# Stepwise editing of a minibinder against a CZB domain-containing protein

The target was a CZB domain-containing protein from Betaproteobacteria.

Target sequence: MFFPRKTGAEADRRIAELAAENEALRQRAGELEETLAACRSECDETSRKLADWGRLLQNMERFGASLASTQQTMAGMAQTLKREKTEAQEAGEITNGSRDMMHHISRNLGALSDYSRQTMTTVEGLNANTEQIGGILDLIKEIADQTNLLALNAAIEAARAGEAGRGFAVVADEVRKLAERTAKATSEIGALVTTIQRDTHQAKAGIEALAGRADSVGSDGAKATESLENILALSQKVESAIALAALRSFTELAKLDHSVFKFEVYKVFMGVSEKGADDFANHTACRLGKWYYEGEGKHCFAKFDGYAAMEAPHIAVHRHGRDALAAYAAGDFAAGNRALEQMEAASLEVLACLERMAVCGESHPEIRCAA

Starting binder sequence: SSPPEQVEEPQEMKNRVARLLIIILQELIDGLQAVRIILDWLEGEGINVDATRRWKAMVEKYKSKARRAIRILEGKL

Predicted structure:
Amino acid sequence: MFFPRKTGAEADRRIAELAAENEALRQRAGELEETLAACRSECDETSRKLADWGRLLQNMERFGASLASTQQTMAGMAQTLKREKTEAQEAGEITNGSRDMMHHISRNLGALSDYSRQTMTTVEGLNANTEQIGGILDLIKEIADQTNLLALNAAIEAARAGEAGRGFAVVADEVRKLAERTAKATSEIGALVTTIQRDTHQAKAGIEALAGRADSVGSDGAKATESLENILALSQKVESAIALAALRSFTELAKLDHSVFKFEVYKVFMGVSEKGADDFANHTACRLGKWYYEGEGKHCFAKFDGYAAMEAPHIAVHRHGRDALAAYAAGDFAAGNRALEQMEAASLEVLACLERMAVCGESHPEIRCAA
Amino acid sequence: SSPPEQVEEPQEMKNRVARLLIIILQELIDGLQAVRIILDWLEGEGINVDATRRWKAMVEKYKSKARRAIRILEGKL
Repeated sequence: MFFPRKTGAEADRRIAELAAENEALRQRAGELEETLAACRSECDETSRKLADWGRLLQNMERFGASLASTQQTMAGMAQTLKREKTEAQEAGEITNGSRDMMHHISRNLGALSDYSRQTMTTVEGLNANTEQIGGILDLIKEIADQTNLLALNAAIEAARAGEAGRGFAVVADEVRKLAERTAKATSEIGALVTTIQRDTHQAKAGIEALAGRADSVGSDGAKATESLENILALSQKVESAIALAALRSFTELAKLDHSVFKFEVYKVFMGVSEKGADDFANHTACRLGKWYYEGEGKHCFAKFDGYAAMEAPHIAVHRHGRDALAAYAAGDFAAGNRALEQMEAASLEVLACLERMAVCGESHPEIRCAA
Repeated sequence: SSPPEQVEEPQEMKNRVARLLIIILQELIDGLQAVRIILDWLEGEGINVDATRRWKAMVEKYKSKARRAIRILEGKL
């Protein structure tokens, strides 16, 4: 049978080499599969962590909406305080006008008192004159009655003298009739005098009641004037308290505005905002900037502690925030983070200056903003 | 403007009443004087002389009272 022996030994040796090589390859393949499985597991874990971070960043965006809602509430409070300040000033003006009216009422009561005294003097004079006239009427009545009696007696005696006395009896009878007419006229005038005396007494009582009412109005006017002085003092206190609350409210709003500004910058770095540097206001266009350069800050608070010191860090906050966004857009995250650190440092200085201003206002409640 | 009409009215009314009362008193004096003339004639005739003299004294008394009343009204004393 034809089987070469050298070939058989060489073939067996080659089979063993291939078997060893196959086993080495299978072991390497197994090791690579384990490495691949570990890599996939690590990739899956990393993917879950990224998804968890993505959800966290979405929740931080909802937090930003809460900050914006708080800004709107604080801005509304600032407008309410401004309106209340105006109302307190108007109350003071109304109170001053009412005090002027009380002075006018006081002068009119003085004039009324003078007129009442003059009228009382006239009424008393009229009463005295009517009493004197009454006394004269009583005397005329007496004289008329005696004239009547004397004339009657003269007429009787003239009639006794017969024809010679007849002319005298006629004259005596005419005097008697005159006396009777006079007594009647005197009685009628006496009734008129009694009416005048009653009317004079009623006029006197009316003037006394008027004087009593004038005194009561004068007393009420004095009480009203005291109340008006108290209201004026209260109005000034309320205006001062509102001015303090308005400054504190604005400085807290300005702090919150810059917290929202920084949060919007961080949202760009987190990948949840696409805003660039040009979408952010500079230091003159923000609410604090308008207040500082054009508004109440410049006109009313320029000498307050922290005002002058605030300008440089306020400029720096806006500049470093914009520089951070520019570095991020260029892909320079390390430069972006350094700019963010500088922004935060400047922001702390702005917050400190705003707090110093608020405390300064609270320590000097007498200071008022002129128009 | 003008003084109140009310201030002058009481004095003007008093003056008008006083003038009327003076006229009445003068008429009574004239009447008493007429009675005096009659009593003078009765005394001259011897008629009731004692009563006539008393009545003449009464006439002069009341004429005097009336003249005093006129002086009061004229002077407003």

All structures and outcomes described here were computed predictions, and none was confirmed by experiment.

(1) The first design introduced L28F+L32M into the starting binder, which served as the template until a design outranked it. In the binder's first helix, L28 lay against target I143, A144, T147 and T182, and L32 against T147. The design ranked worse and was not kept. It could not be placed reliably on the target. A rigid aromatic ring may have fitted poorly into the space held by L28, although the methionine could also have contributed.

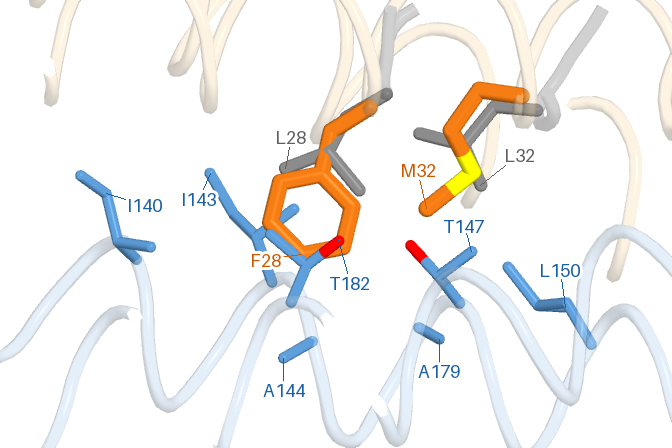
L28F+L32M near target I143, A144, T147 and T182, with old side chains in gray, new ones in orange and target residues in blue. Throughout, dashed lines are the polar contacts of just the one model drawn; some don't hold up in repeat predictions, and the text doesn't count them.

(2) L39V+Y62L altered one residue in each helix. L39 only grazed target A154, whereas Y62, in the second helix, rested on E142, I143 and Q146. The ranking was essentially unchanged, and the template stayed. V39 had no consistent partner, and L62 retained target I143 and Q146 but lost E142. Elsewhere, binder L21 gained target I189, while binder V17 and L28 lost I133 and A144, respectively. Leucine apparently supplied much of the packing that tyrosine had provided.

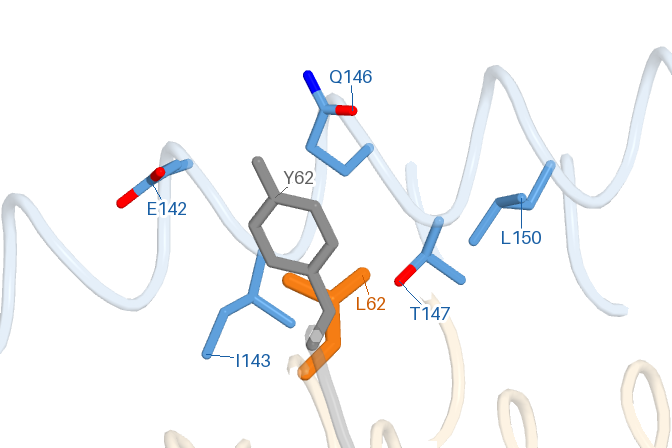
Y62L beside target E142, I143 and Q146.

(3) L32E+L42D replaced two first-helix leucines that contacted target T147 and E157, respectively. This design ranked far worse than the template and was discarded. No dependable binding arrangement emerged. Burying a carboxylate against T147 and placing another beside the acidic E157 were both plausible penalties, but their effects could not be separated.

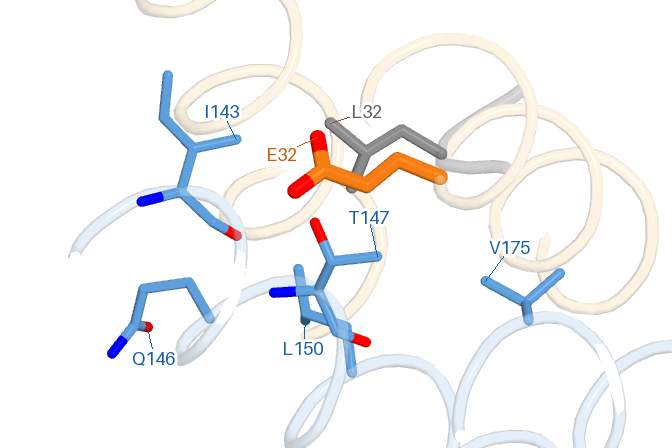
L32E overlaid on the template's pose, with target Q146, T147 and L150.

(4) In E27Q+G31V, both original residues sat in the first helix, where E27 lightly touched target L178 and G31 brushed V175. The pair ranked far worse, so the template was retained. The binder's position became uncertain. Glycine can let helices approach closely, and a branched valine may have obstructed that approach, though an effect of removing the E27 charge was not excluded.

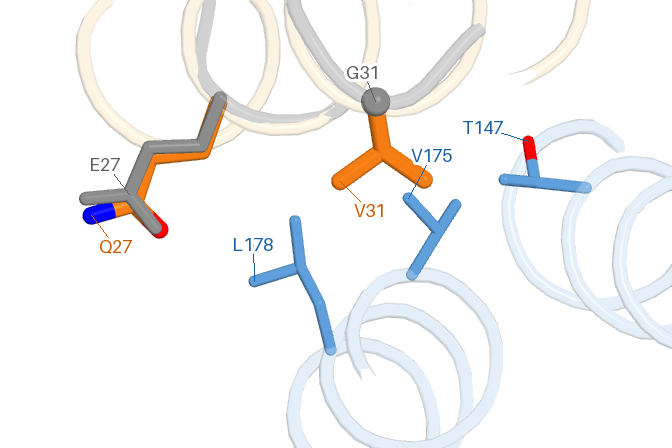
E27Q+G31V overlaid on the template's pose, with target T147, V175 and L178.

(5) The next design carried L25V+L39E in the first helix. L25 leaned on target I140, and L39 made marginal contact with A154. It ranked about level with the template and was not adopted. V25 still reached I140, while E39 found no lasting contact. Binder V59 gained target L150, and binder K65 and A66 gained I143. Position 39 had now tolerated both valine and glutamate, probably because it contributed little to the interface.

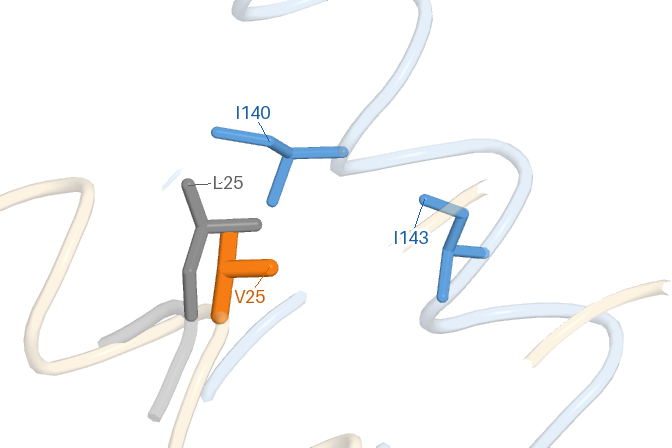
L25V with target I140 and I143.

(6) W55I+M58I changed the second helix, where W55 spanned target L150, N153 and E157, and M58 also met L150. The result ranked far worse, and neither edit was carried forward. The complex had no well-defined arrangement. The short, β-branched isoleucines presumably could not cover the surface reached by a broad indole and a flexible methionine, and they may also have suited the helix less well.

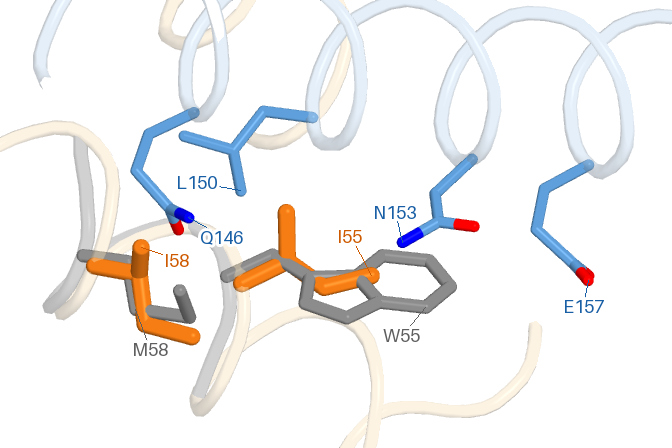
W55I+M58I superimposed on the template's pose, with target L150, N153 and E157.

(7) M58Q+A66R also fell in the second helix. M58 contacted target L150, and A66 just reached I143. Against the template, this design ranked far worse and was dropped. Its contacts could not be assigned with confidence. Glutamine may have been too polar a partner for L150, or arginine too large for the space beside I143.

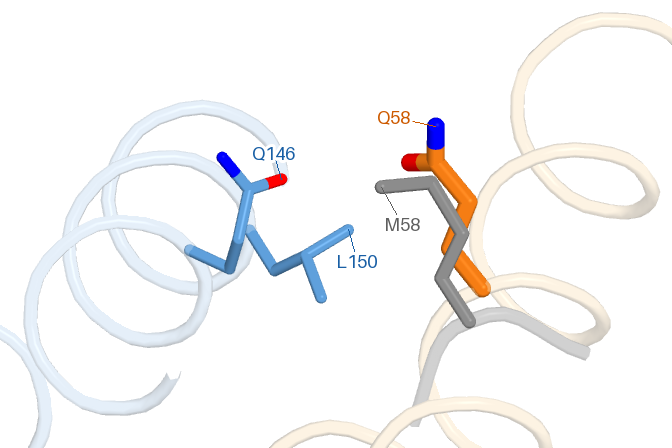
M58Q next to target Q146 and L150.

(8) L25I+N48D combined an edit at L25, which touched target I140, with one at N48, a residue of the connecting loop that lay against target E157. The design ranked worse, leaving the template in place. Its placement on the target was unreliable. Because position 25 had tolerated the similarly branched valine, repulsion between D48 and target E157 seemed the likelier cause, although that edit was not tested alone.

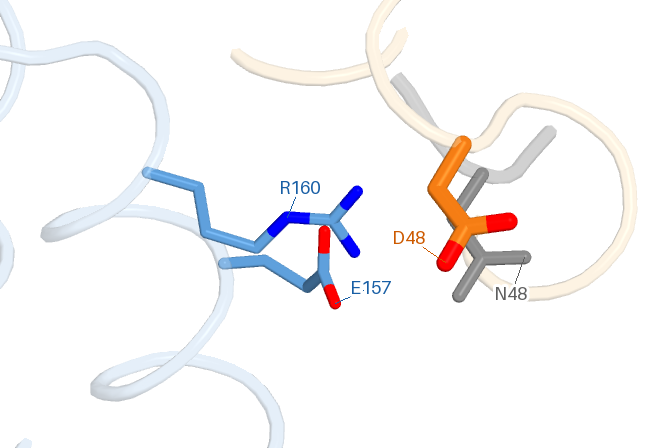
N48D with target E157 and R160.

(9) L20E+A51K placed a charged residue in each helix, at positions where neither L20 nor A51 had a consistent target contact. This design ranked better and became the template. E20 made only glancing contact with target I189, and K51 had no stable partner. The contacts did not explain the gain.

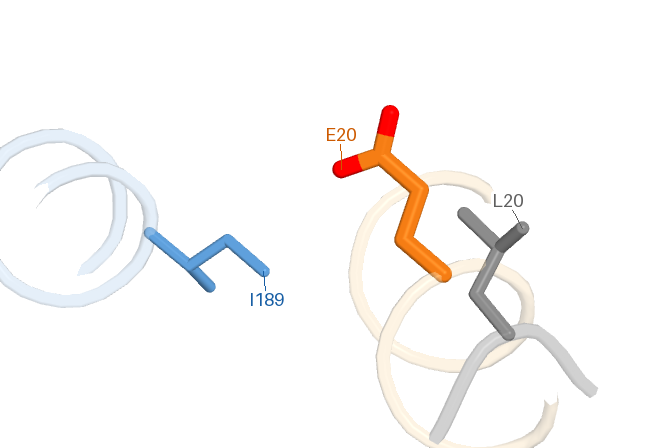
L20E near target I189.

(10) V17I+W41F edited the first helix of the new template. There, V17 touched target L192, and W41 covered A161, A164, G165 and F168. The combination ranked worse and was set aside. I17 met target V193 instead, F41 kept the partners of the tryptophan, and binder K65 lost its contact with target L139. The smaller ring may have covered this alanine- and glycine-rich patch less fully, but the shift at position 17 could equally have mattered.

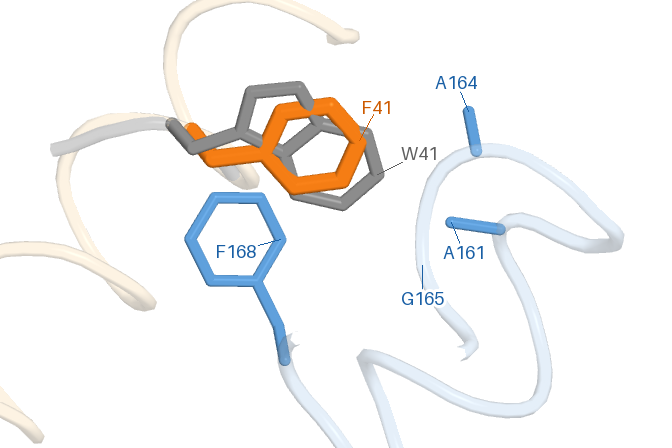
W41F against target A161, A164, G165 and F168.

(11) E27F+Y62K replaced first-helix E27, which in this template rested on target L178, and second-helix Y62, which contacted E142, I143 and Q146. It ranked far worse, and the template was unchanged. No reliable complex was predicted. Since leucine had been tolerated at position 62, loss of the ring alone was an unlikely explanation. A charge beside target I143, or the bulk of phenylalanine at position 27, was more plausible.

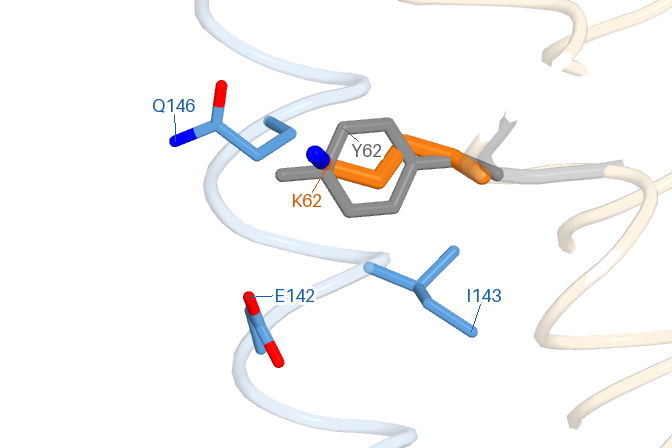
Y62K superimposed on the template's pose, with target E142, I143 and Q146.

(12) P10S+V35I altered two distant sites in the first helix. P10 lay on target L126, and V35 sat among L150, A151 and V175. The design ranked far better, and both edits entered the template. I35 kept the partners of the valine and added target A154 and A172, while S10 lightly touched L126, I196 and D199. Near the binder's N-terminus, P4 gained target Y115 and T119, and V7 gained T122. Isoleucine may have filled an alanine-lined hollow more completely, and removing the proline may have let the N-terminal segment settle against the target. Neither edit could be credited alone.

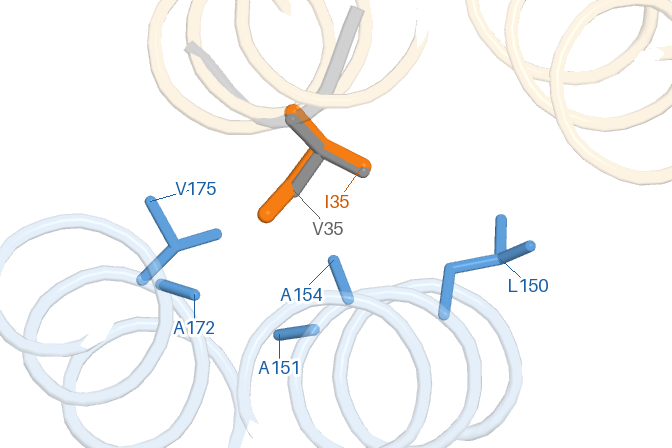
V35I among target L150, A151, A154, A172 and V175.

(13) L28K+L73F exchanged a leucine in each helix. L28 contacted target I143, T147 and T182, and L73 contacted I136. This pair ranked far worse and was not retained. The binder adopted no convincing position. Burial of a lysine charge in the middle of the interface was a likely cost, although crowding by F73 remained possible. Both designs that replaced L28 had lost ground, consistent with a preference for a medium-sized aliphatic side chain there.

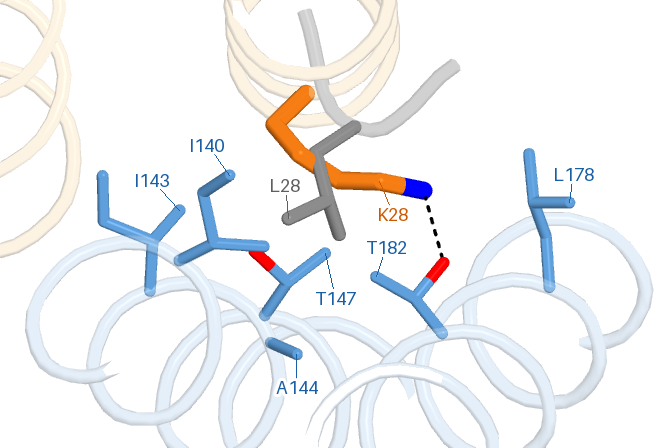
L28K with target I143, A144, T147 and T182.

(14) Q6L+L21E changed two first-helix residues. Q6 skimmed target D199, Q202 and A203, and L21 sat against L137, I140 and I189. The design ranked better and replaced the template. L6 made fuller contact with the partners of the glutamine, whereas E21 kept I140 and I189 but lost L137. Binder M13 gained target T195 and binder L28 gained A144, while binder P4 and V17 lost T119 and I189, respectively. Closer packing at position 6 may have accounted for the gain, with the methylene groups of E21 preserving some nonpolar contact. Whether L21E helped or was merely tolerated was unresolved.

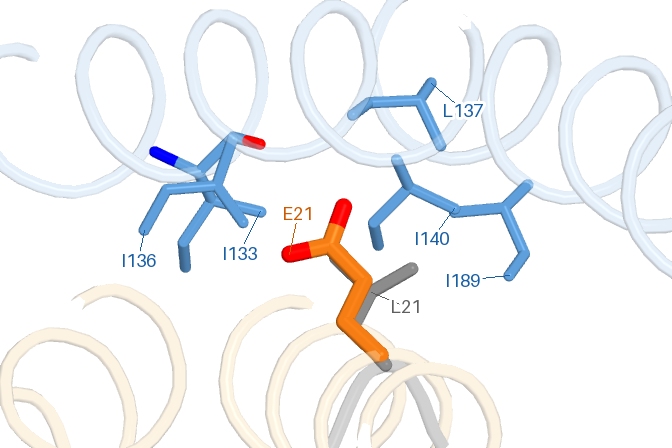
L21E beside target L137, I140 and I189.

Design 14 was the best overall. It carried Q6L+P10S+L20E+L21E+V35I+A51K, ranked far better than the starting binder and had a confidently predicted interface.

Final binder sequence: SSPPELVEESQEMKNRVAREEIIILQELIDGLQAIRIILDWLEGEGINVDKTRRWKAMVEKYKSKARRAIRILEGKL

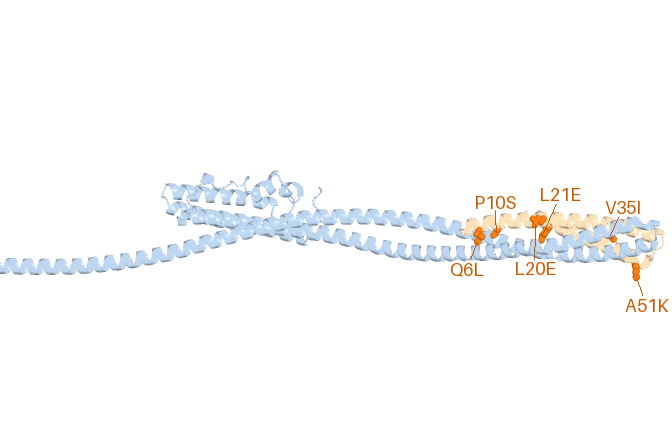
The whole final complex, with the target in pale blue, the binder in pale orange and side chains that differ from the start as orange spheres.

The predictions favored a long, largely nonpolar binder face laid along the target's helices, although the pairing of edits made each preference an inference. In the first helix, they favored leucines at positions 28 and 32 around target T147, isoleucine at 35 between target A151, A154 and A172, and tryptophan at 41 over the patch from A161 to F168. Toward the N-terminus, leucine at 6 and serine in place of proline at 10 accompanied gains. In the loop and second helix, the favored residues were a neutral N48 hydrogen-bonded to target E157, W55 and M58 over target L150, and tyrosine or leucine at 62 against I143. Binder K65 formed a salt bridge with target E142, and binder K76 hydrogen-bonded to N129 and Q132, but neither was varied.

Charge was accommodated at binder positions 20, 39 and 51, which made little contact, and even at 21. The predictions disfavored designs with charge at 28, 32 or 62, acidic residues at 42 or 48 facing target E157, larger side chains at 28, 31 or 66, or smaller ones in place of the tryptophans at 41 and 55.